Nanobody variants against DNA polymerase III subunit beta

Target, DNA polymerase III subunit beta from Eubacteriales (possibly one domain of it): MLDKGTVINTVTQYADAVTKEFSPAAIVLFGSYAKGEAHDESDIDVAVIFNGFSGDWLKASSLLWRLRRGISYDIEPHLLDTTDDKSGLVQHVFKTGQIIYQS

Starting nanobody, numbered sequentially along the chain: EVQLVESGGGVVQPGGSLRLSCAASGFTLSSYIDYWYRQAAGIERELIAAIRSSGAITYVDSVKGRFTISRDNSENTMYLQMNSLRAEDTGLYYCARLGLVRDSSTGNGRLTDSWGQGTLVTVSS

Predicted starting complex, target first:
Amino acid sequence: MLDKGTVINTVTQYADAVTKEFSPAAIVLFGSYAKGEAHDESDIDVAVIFNGFSGDWLKASSLLWRLRRGISYDIEPHLLDTTDDKSGLVQHVFKTGQIIYQS
Amino acid sequence: EVQLVESGGGVVQPGGSLRLSCAASGFTLSSYIDYWYRQAAGIERELIAAIRSSGAITYVDSVKGRFTISRDNSENTMYLQMNSLRAEDTGLYYCARLGLVRDSSTGNGRLTDSWGQGTLVTVSS
Repeated sequence: MLDKGTVINTVTQYADAVTKEFSPAAIVLFGSYAKGEAHDESDIDVAVIFNGFSGDWLKASSLLWRLRRGISYDIEPHLLDTTDDKSGLVQHVFKTGQIIYQS
Repeated sequence: EVQLVESGGGVVQPGGSLRLSCAASGFTLSSYIDYWYRQAAGIERELIAAIRSSGAITYVDSVKGRFTISRDNSENTMYLQMNSLRAEDTGLYYCARLGLVRDSSTGNGRLTDSWGQGTLVTVSS
């Protein structure tokens, strides 16, 4: 299990790489590491959040996965959109996650 | 806990078809997005298809026109219809879901990020 300080540092490096390619509204650490419930097999869940995403969603998501290279393959990125939040999941990520970057 | 189980993989000749299923074993209040990934030997997992809660569907170019993602009305089962299969489609196919479920212990919503175990597709002549 990675310690929280290492995880935050890793996600900060990832956020720097993401913001060179995209203009997200926020990047948020969520899931087990944000809640302190992580174990050795836990992924690092990272939300890359837009206020109205335009473009090819799948190509953008694939780039988010490739941007992990040289940083950490434990990162699981998720492209989320505040304007497509019927489930309330994006609101919940903001409520319960740790904001790493906010524009 | 939401658990995902894939089925429908097998051995098929080039040009053949398979239908993969992904069944969620728990009640999910809502799904934000469902995905299919595949992984060939020695290669990173590739996101190939997704269906969002809005119903919006996207595919990677290499499968577009050949593969169709869908969900049943309950969102408990997701499918990948794979037509005109090629040798390059050989790999382990995973389903995944990002969603929000009610946490019975707290009564609050809880994020789930669930993956299946994978189902093997082999396309060989």

All structures and changes in binding described here are computed predictions, not measurements.

Round 1 makes the nanobody substitutions Tyr32→Ile/Tyr35→Met in CDR1. Tyr32 rests against target Leu80, Leu89 and Val90 and hydrogen-bonds to the backbone of Asp81 and Asp84, while Tyr35 grazes target His78. The pair is predicted to impair binding severely. No reliable binding mode emerges, plausibly because isoleucine supplies neither the ring nor the hydroxyl of Tyr32, though Met35 may contribute. The starting design remains the incumbent, the best so far.

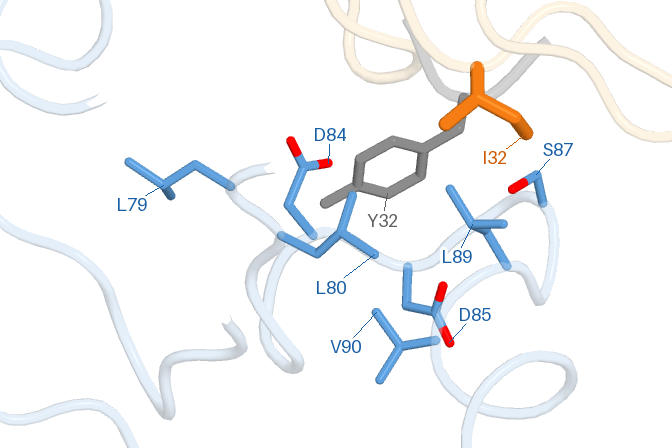
Tyr32→Ile, with the old side chain gray, the new one orange and target residues, including Leu80, Leu89 and Val90, blue. Each close-up shows one of several predicted models, with close polar atoms joined by dashes; a bond that most other predictions lack is treated as absent in the text.

Round 2 tries Arg52→Trp/Thr58→Leu in CDR2, where Arg52 forms a salt bridge with target Asp84 and Thr58 touches target Leu58. The variant comes out far behind in the prediction and cannot be placed with confidence. Losing the charge pair is a likely cause, though neither substitution is tested alone.

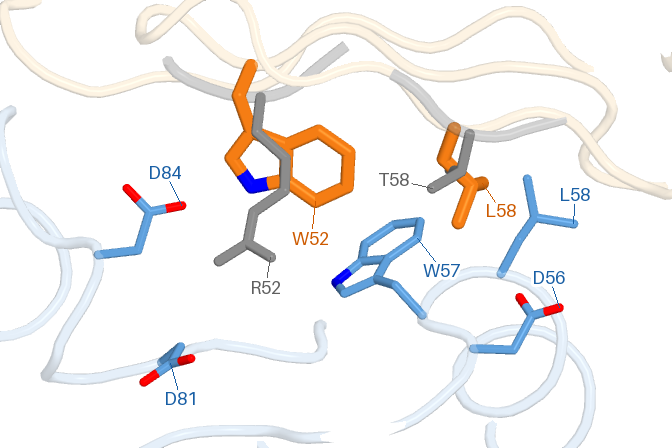
Arg52→Trp/Thr58→Leu overlaid on the incumbent's pose, near target Trp57, Leu58 and Asp84.

Round 3 brings Leu98→Ile/Gly99→Leu to CDR3. Leu98 sits against target His78 and Leu89, and Gly99 just reaches the latter. The change is predicted to impair binding. The new contacts are uncertain, but branching near the backbone at 98, or a side chain replacing glycine, could distort the loop.

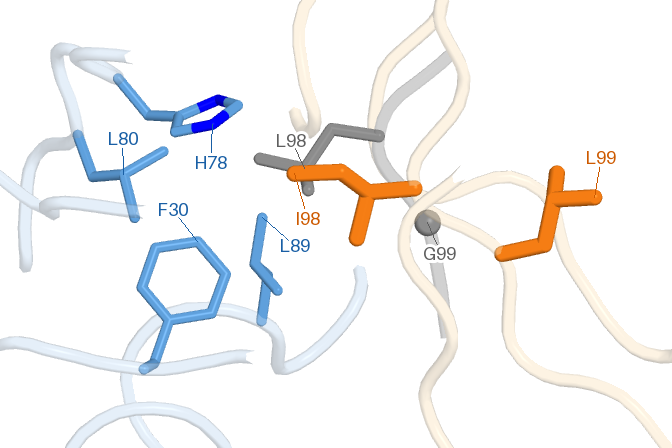
Leu98→Ile/Gly99→Leu beside target Phe30, His78, Leu80 and Leu89.

Round 4 tests Leu98→Phe/Asp113→Gly in the same loop. Both old residues contact target His78, Asp113 through a hydrogen bond made close to the like charges of target Asp45 and Glu76. This variant falls far behind in the prediction, with no dependable pose. Any relief of repulsion seems outweighed, perhaps by the bulkier ring or the lost hydrogen bond.

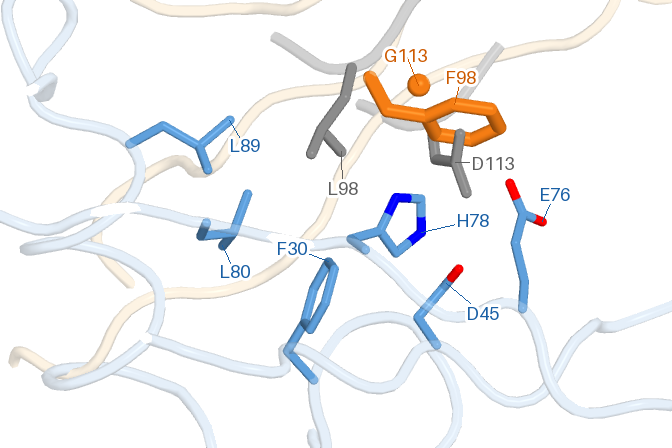
Leu98→Phe/Asp113→Gly overlaid on the incumbent's pose, near target Asp45, Glu76, His78 and Leu89.

Round 5 combines Thr58→Tyr/Arg110→Ser. Thr58 lies on target Leu58, and Arg110 in CDR3 skims target Lys35 and His92. Predicted binding is essentially unchanged, so the starting design stays. Tyr58 reaches target Trp57 as well as Leu58, and Ser110 remains peripheral. Position 58 appears to have room for a ring, without evident benefit.

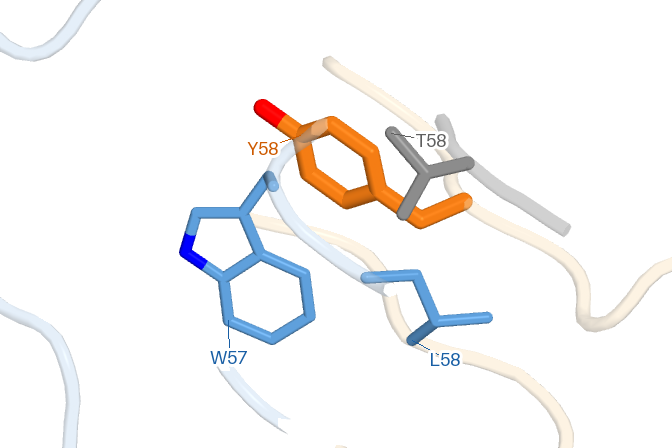
Thr58→Tyr beside target Trp57 and Leu58.

Round 6 makes Ser31→Arg/Tyr32→Phe in CDR1. Ser31 brushes target Ser87, while Tyr32 joins the target's hydrophobic patch around Leu89 to nearby backbone. The substitutions are predicted to impair binding, and the complex is poorly defined. Phenylalanine keeps the ring, which suggests that the hydroxyl matters, although Arg31 could also be responsible.

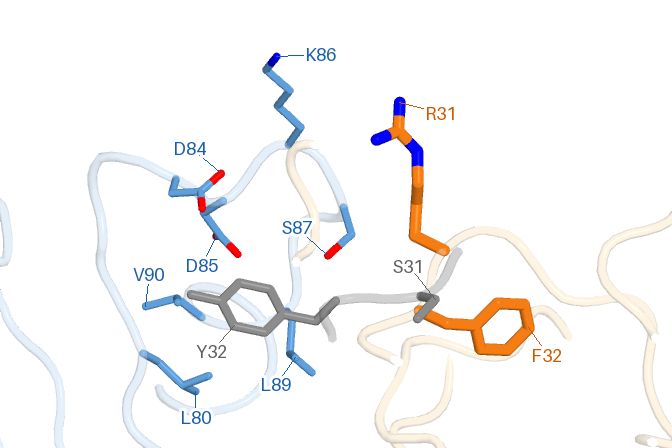
Ser31→Arg/Tyr32→Phe near target Leu80, Asp84, Ser87 and Leu89.

Round 7 introduces Ser30→Thr/Leu98→Asn. Ser30 in CDR1 leans on target Ser87, and Leu98 on target His78 and Leu89. The variant comes out behind in the prediction. Its placement is unreliable, but a polar amide is probably a poor partner for the nonpolar surface that Leu98 covers.

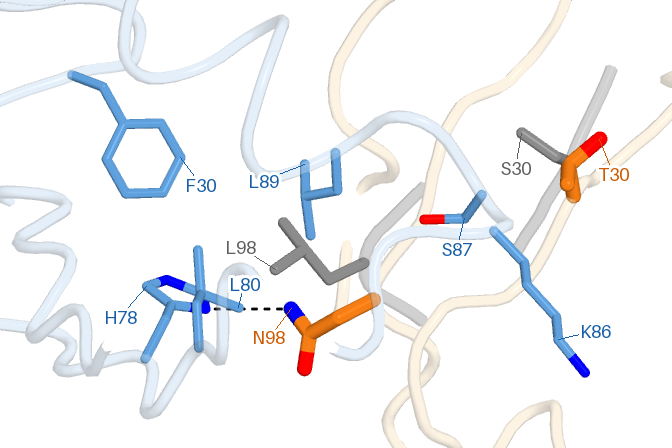
Ser30→Thr/Leu98→Asn with target His78, Ser87 and Leu89.

Round 8 tries Gly109→Glu/Leu111→Val in CDR3. The backbone of Gly109 hydrogen-bonds to target His92, and Leu111 nestles among target Phe30, Leu89, His92 and Val93. The pair is predicted to improve binding, and the variant becomes the incumbent. Glu109 both hydrogen-bonds to His92 and lies against it, while the smaller Val111 keeps the same neighbours. Fuller engagement of the histidine, an easier fit for valine, or both could explain the gain.

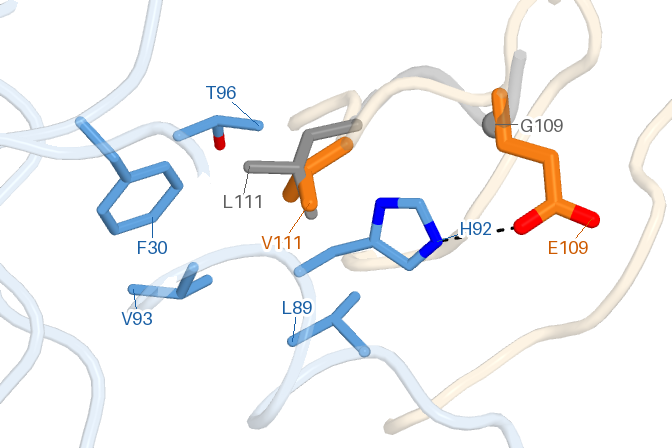
Gly109→Glu/Leu111→Val against target Phe30, Leu89, His92 and Val93.

Round 9 applies Leu98→Trp/Val111→Leu. In the new incumbent, Leu98 touches target Phe30, His78 and Leu89, sharing Phe30 and Leu89 with the nanobody's Val111. The prediction puts the variant far behind, with no trustworthy pose. Since the starting design accommodates Leu111, crowding by tryptophan is the likelier cause.

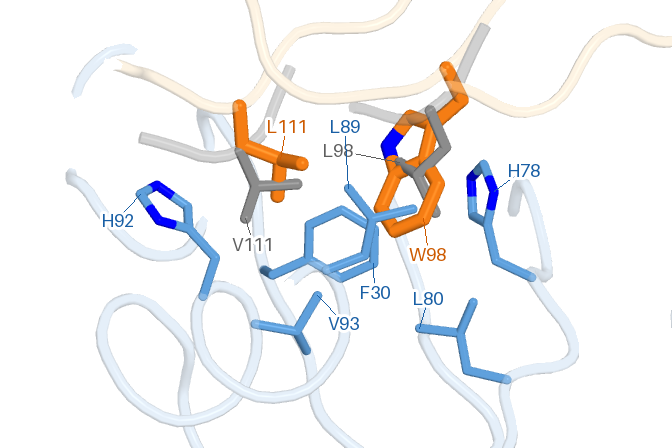
Leu98→Trp/Val111→Leu among target Phe30, His78, Leu89 and Val93.

Round 10 tests Ser30→Ile/Ser53→Arg. Ser30 meets target Ser87, and Ser53 in CDR2 lightly touches target Asp84 and Lys86. The change is predicted to impair binding sharply and leaves the docking uncertain. These sites may need small residues, or Arg53 may be repelled by Lys86.

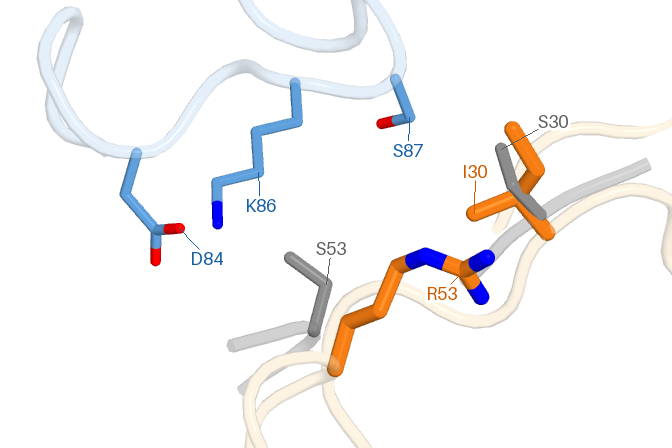
Ser30→Ile/Ser53→Arg near target Asp84, Lys86 and Ser87.

Round 11 makes Ser31→Leu/Thr58→Ser. Ser31 has only a glancing contact with target Ser87, and Thr58 rests on target Leu58. The variant comes out ahead in the prediction, and both substitutions carry forward. Leu31 stays marginal, while Ser58 touches target Trp57 as well as Leu58. Elsewhere the nanobody loses the Asp113 hydrogen bond to target His78 and the Trp115 contact with target Trp65. The contacts do not clearly explain the gain, since Tyr58 also reaches Trp57 in round 5.

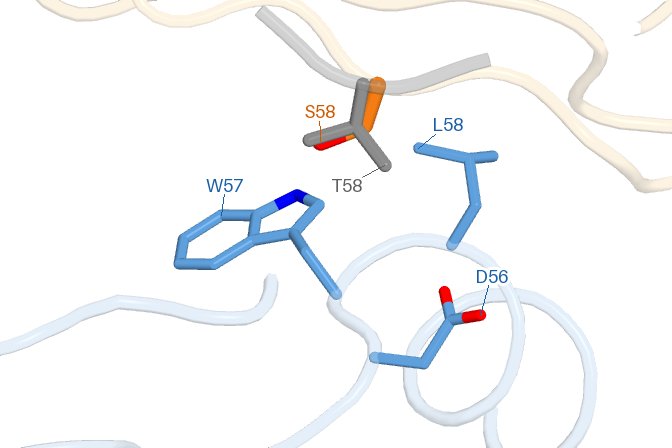
Thr58→Ser beside target Asp56, Trp57 and Leu58.

Round 12 pairs Ser54→Arg/Ser58→Trp in CDR2. Ser54 grazes target Asp84, and Ser58 adjoins target Trp57 and Leu58. Together they are predicted to impair binding greatly, and no convincing complex results. Because tyrosine is tolerated at 58, size alone is a weak explanation. The shape of tryptophan or the long arginine at 54 may be at fault.

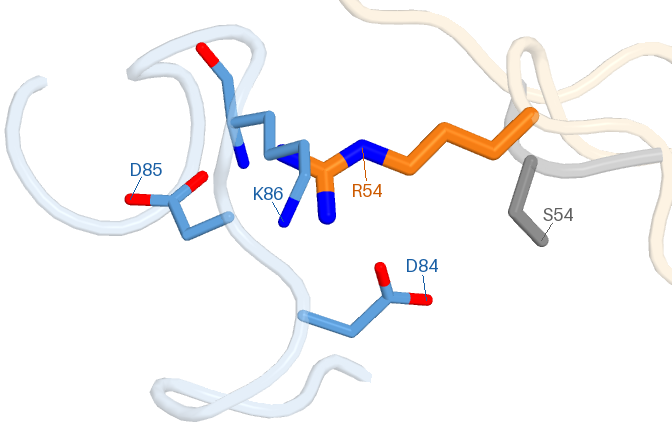
Ser54→Arg overlaid on the incumbent's pose, near target Asp84, Asp85 and Lys86.

Round 13 tries Tyr32→Trp/Tyr59→Met. Tyr32 covers target Leu80, Leu89 and Val90 and hydrogen-bonds to the Asp81 backbone, while Tyr59 in CDR2 skims target Leu58. The variant comes out far behind in the prediction. Trp32 touches target Leu80, Asp84 and Leu89 but gives up Val90 and the hydrogen bond, and Met59 stays peripheral. In CDR3, Leu100 leaves target Leu89 and Glu109 loses a backbone hydrogen bond to target His92, suggesting that the larger ring shifts how the nanobody sits.

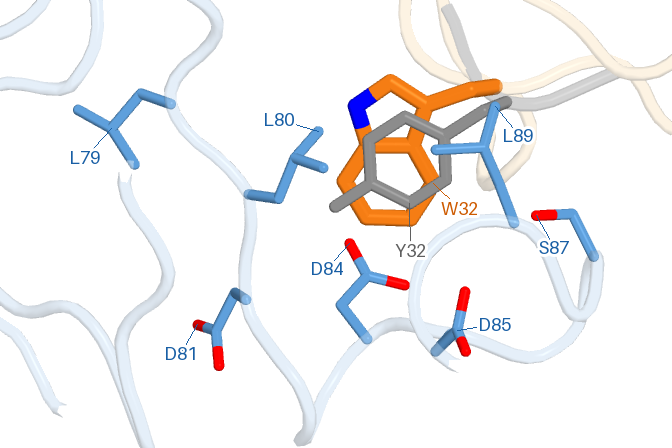
Tyr32→Trp among target Leu80, Asp81, Asp84 and Leu89.

Round 14 introduces Tyr59→Phe/Leu100→Ile. Tyr59 hardly engages target Leu58, whereas Leu100 presses on target Leu89 and His92. The variant draws about level in the prediction and is not kept. Both new residues retain those contacts, as might be expected of conservative substitutions. Nanobody Tyr35, Leu47 and Ala50 gain contact with target Trp57, to no apparent advantage.

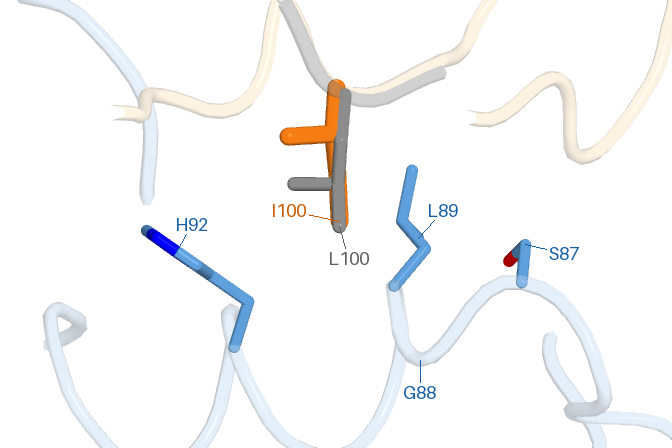
Leu100→Ile beside target Gly88, Leu89 and His92.

Round 15 makes Arg110→Tyr/Thr112→Ala in CDR3. Arg110 now lies near the like charge of target Lys35, and Thr112 has no consistent partner. The pair is predicted to improve binding and joins the incumbent. Tyr110 only brushes target His92, and Ala112 still lacks a steady contact. Elsewhere Tyr35 gains a hydrogen bond to target Trp57, Leu47 reaches target Ser61 and Leu100 reaches target Gly88, while some contacts with target His78, Ser87 and His92 lapse. Relief of repulsion may help, but round 5 removes the same charge from an earlier design without gain, so the cause remains open.

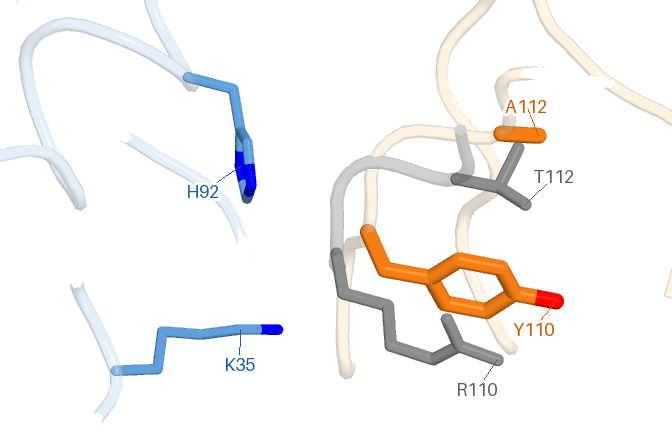
Arg110→Tyr/Thr112→Ala with target Lys35 and His92.

Round 16 tests Leu31→Trp/Tyr32→Phe. Leu31 just reaches target Ser87, and Tyr32 holds its hydrophobic patch and its bond to the target Asp81 backbone. The variant comes out behind in the prediction. Trp31 finds no stable partner, and Phe32 keeps only target Leu89. The Ser30 contact with target Ser87 and the Tyr35 bond to target Trp57 also disappear. The hydroxyl probably helps seat the ring, although both tests of Phe32 also alter position 31.

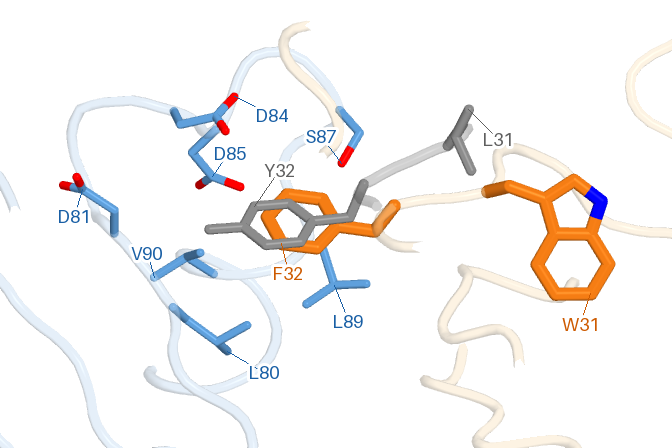
Leu31→Trp/Tyr32→Phe near target Leu80, Asp81, Leu89 and Val90.

The best design overall is the incumbent from round 15, which carries Ser31→Leu/Thr58→Ser/Gly109→Glu/Arg110→Tyr/Leu111→Val/Thr112→Ala. It comes out far ahead of the start in the prediction, with a confidently modelled interface.

Its sequence: EVQLVESGGGVVQPGGSLRLSCAASGFTLSLYIDYWYRQAAGIERELIAAIRSSGAISYVDSVKGRFTISRDNSENTMYLQMNSLRAEDTGLYYCARLGLVRDSSTGNEYVADSWGQGTLVTVSS

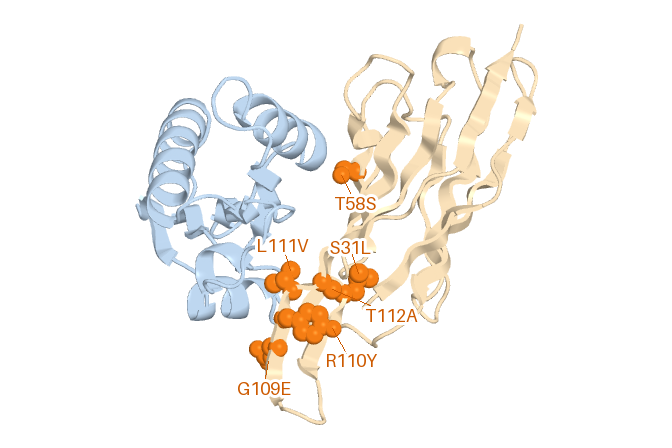
The whole final complex, with the target pale blue, the nanobody pale orange and side chains that differ from the start as orange spheres.

The predictions favor a binder that surrounds target Leu89 with well-fitted side chains: tyrosine at 32, whose hydroxyl can reach the target backbone, leucine at 98, and medium aliphatic residues at 100 and 111. Around this core, the favored design pairs Glu109 with target His92, Arg52 with target Asp81 and Asp84, and framework Glu44 and Asp61 with target Arg69 and Lys59, respectively. Its Ile33, Tyr35, Leu47 and Ser58 cover the target helix bearing Trp57 and Leu58, and positions 31, 58 and 110 allow some variety.

Since every substitution comes paired with another, these preferences are inferences. With that caution, the predictions favor keeping Tyr32, Leu98 and the charge at 52, and avoiding bulky replacements for the small residues at 30, 53, 54 and 99.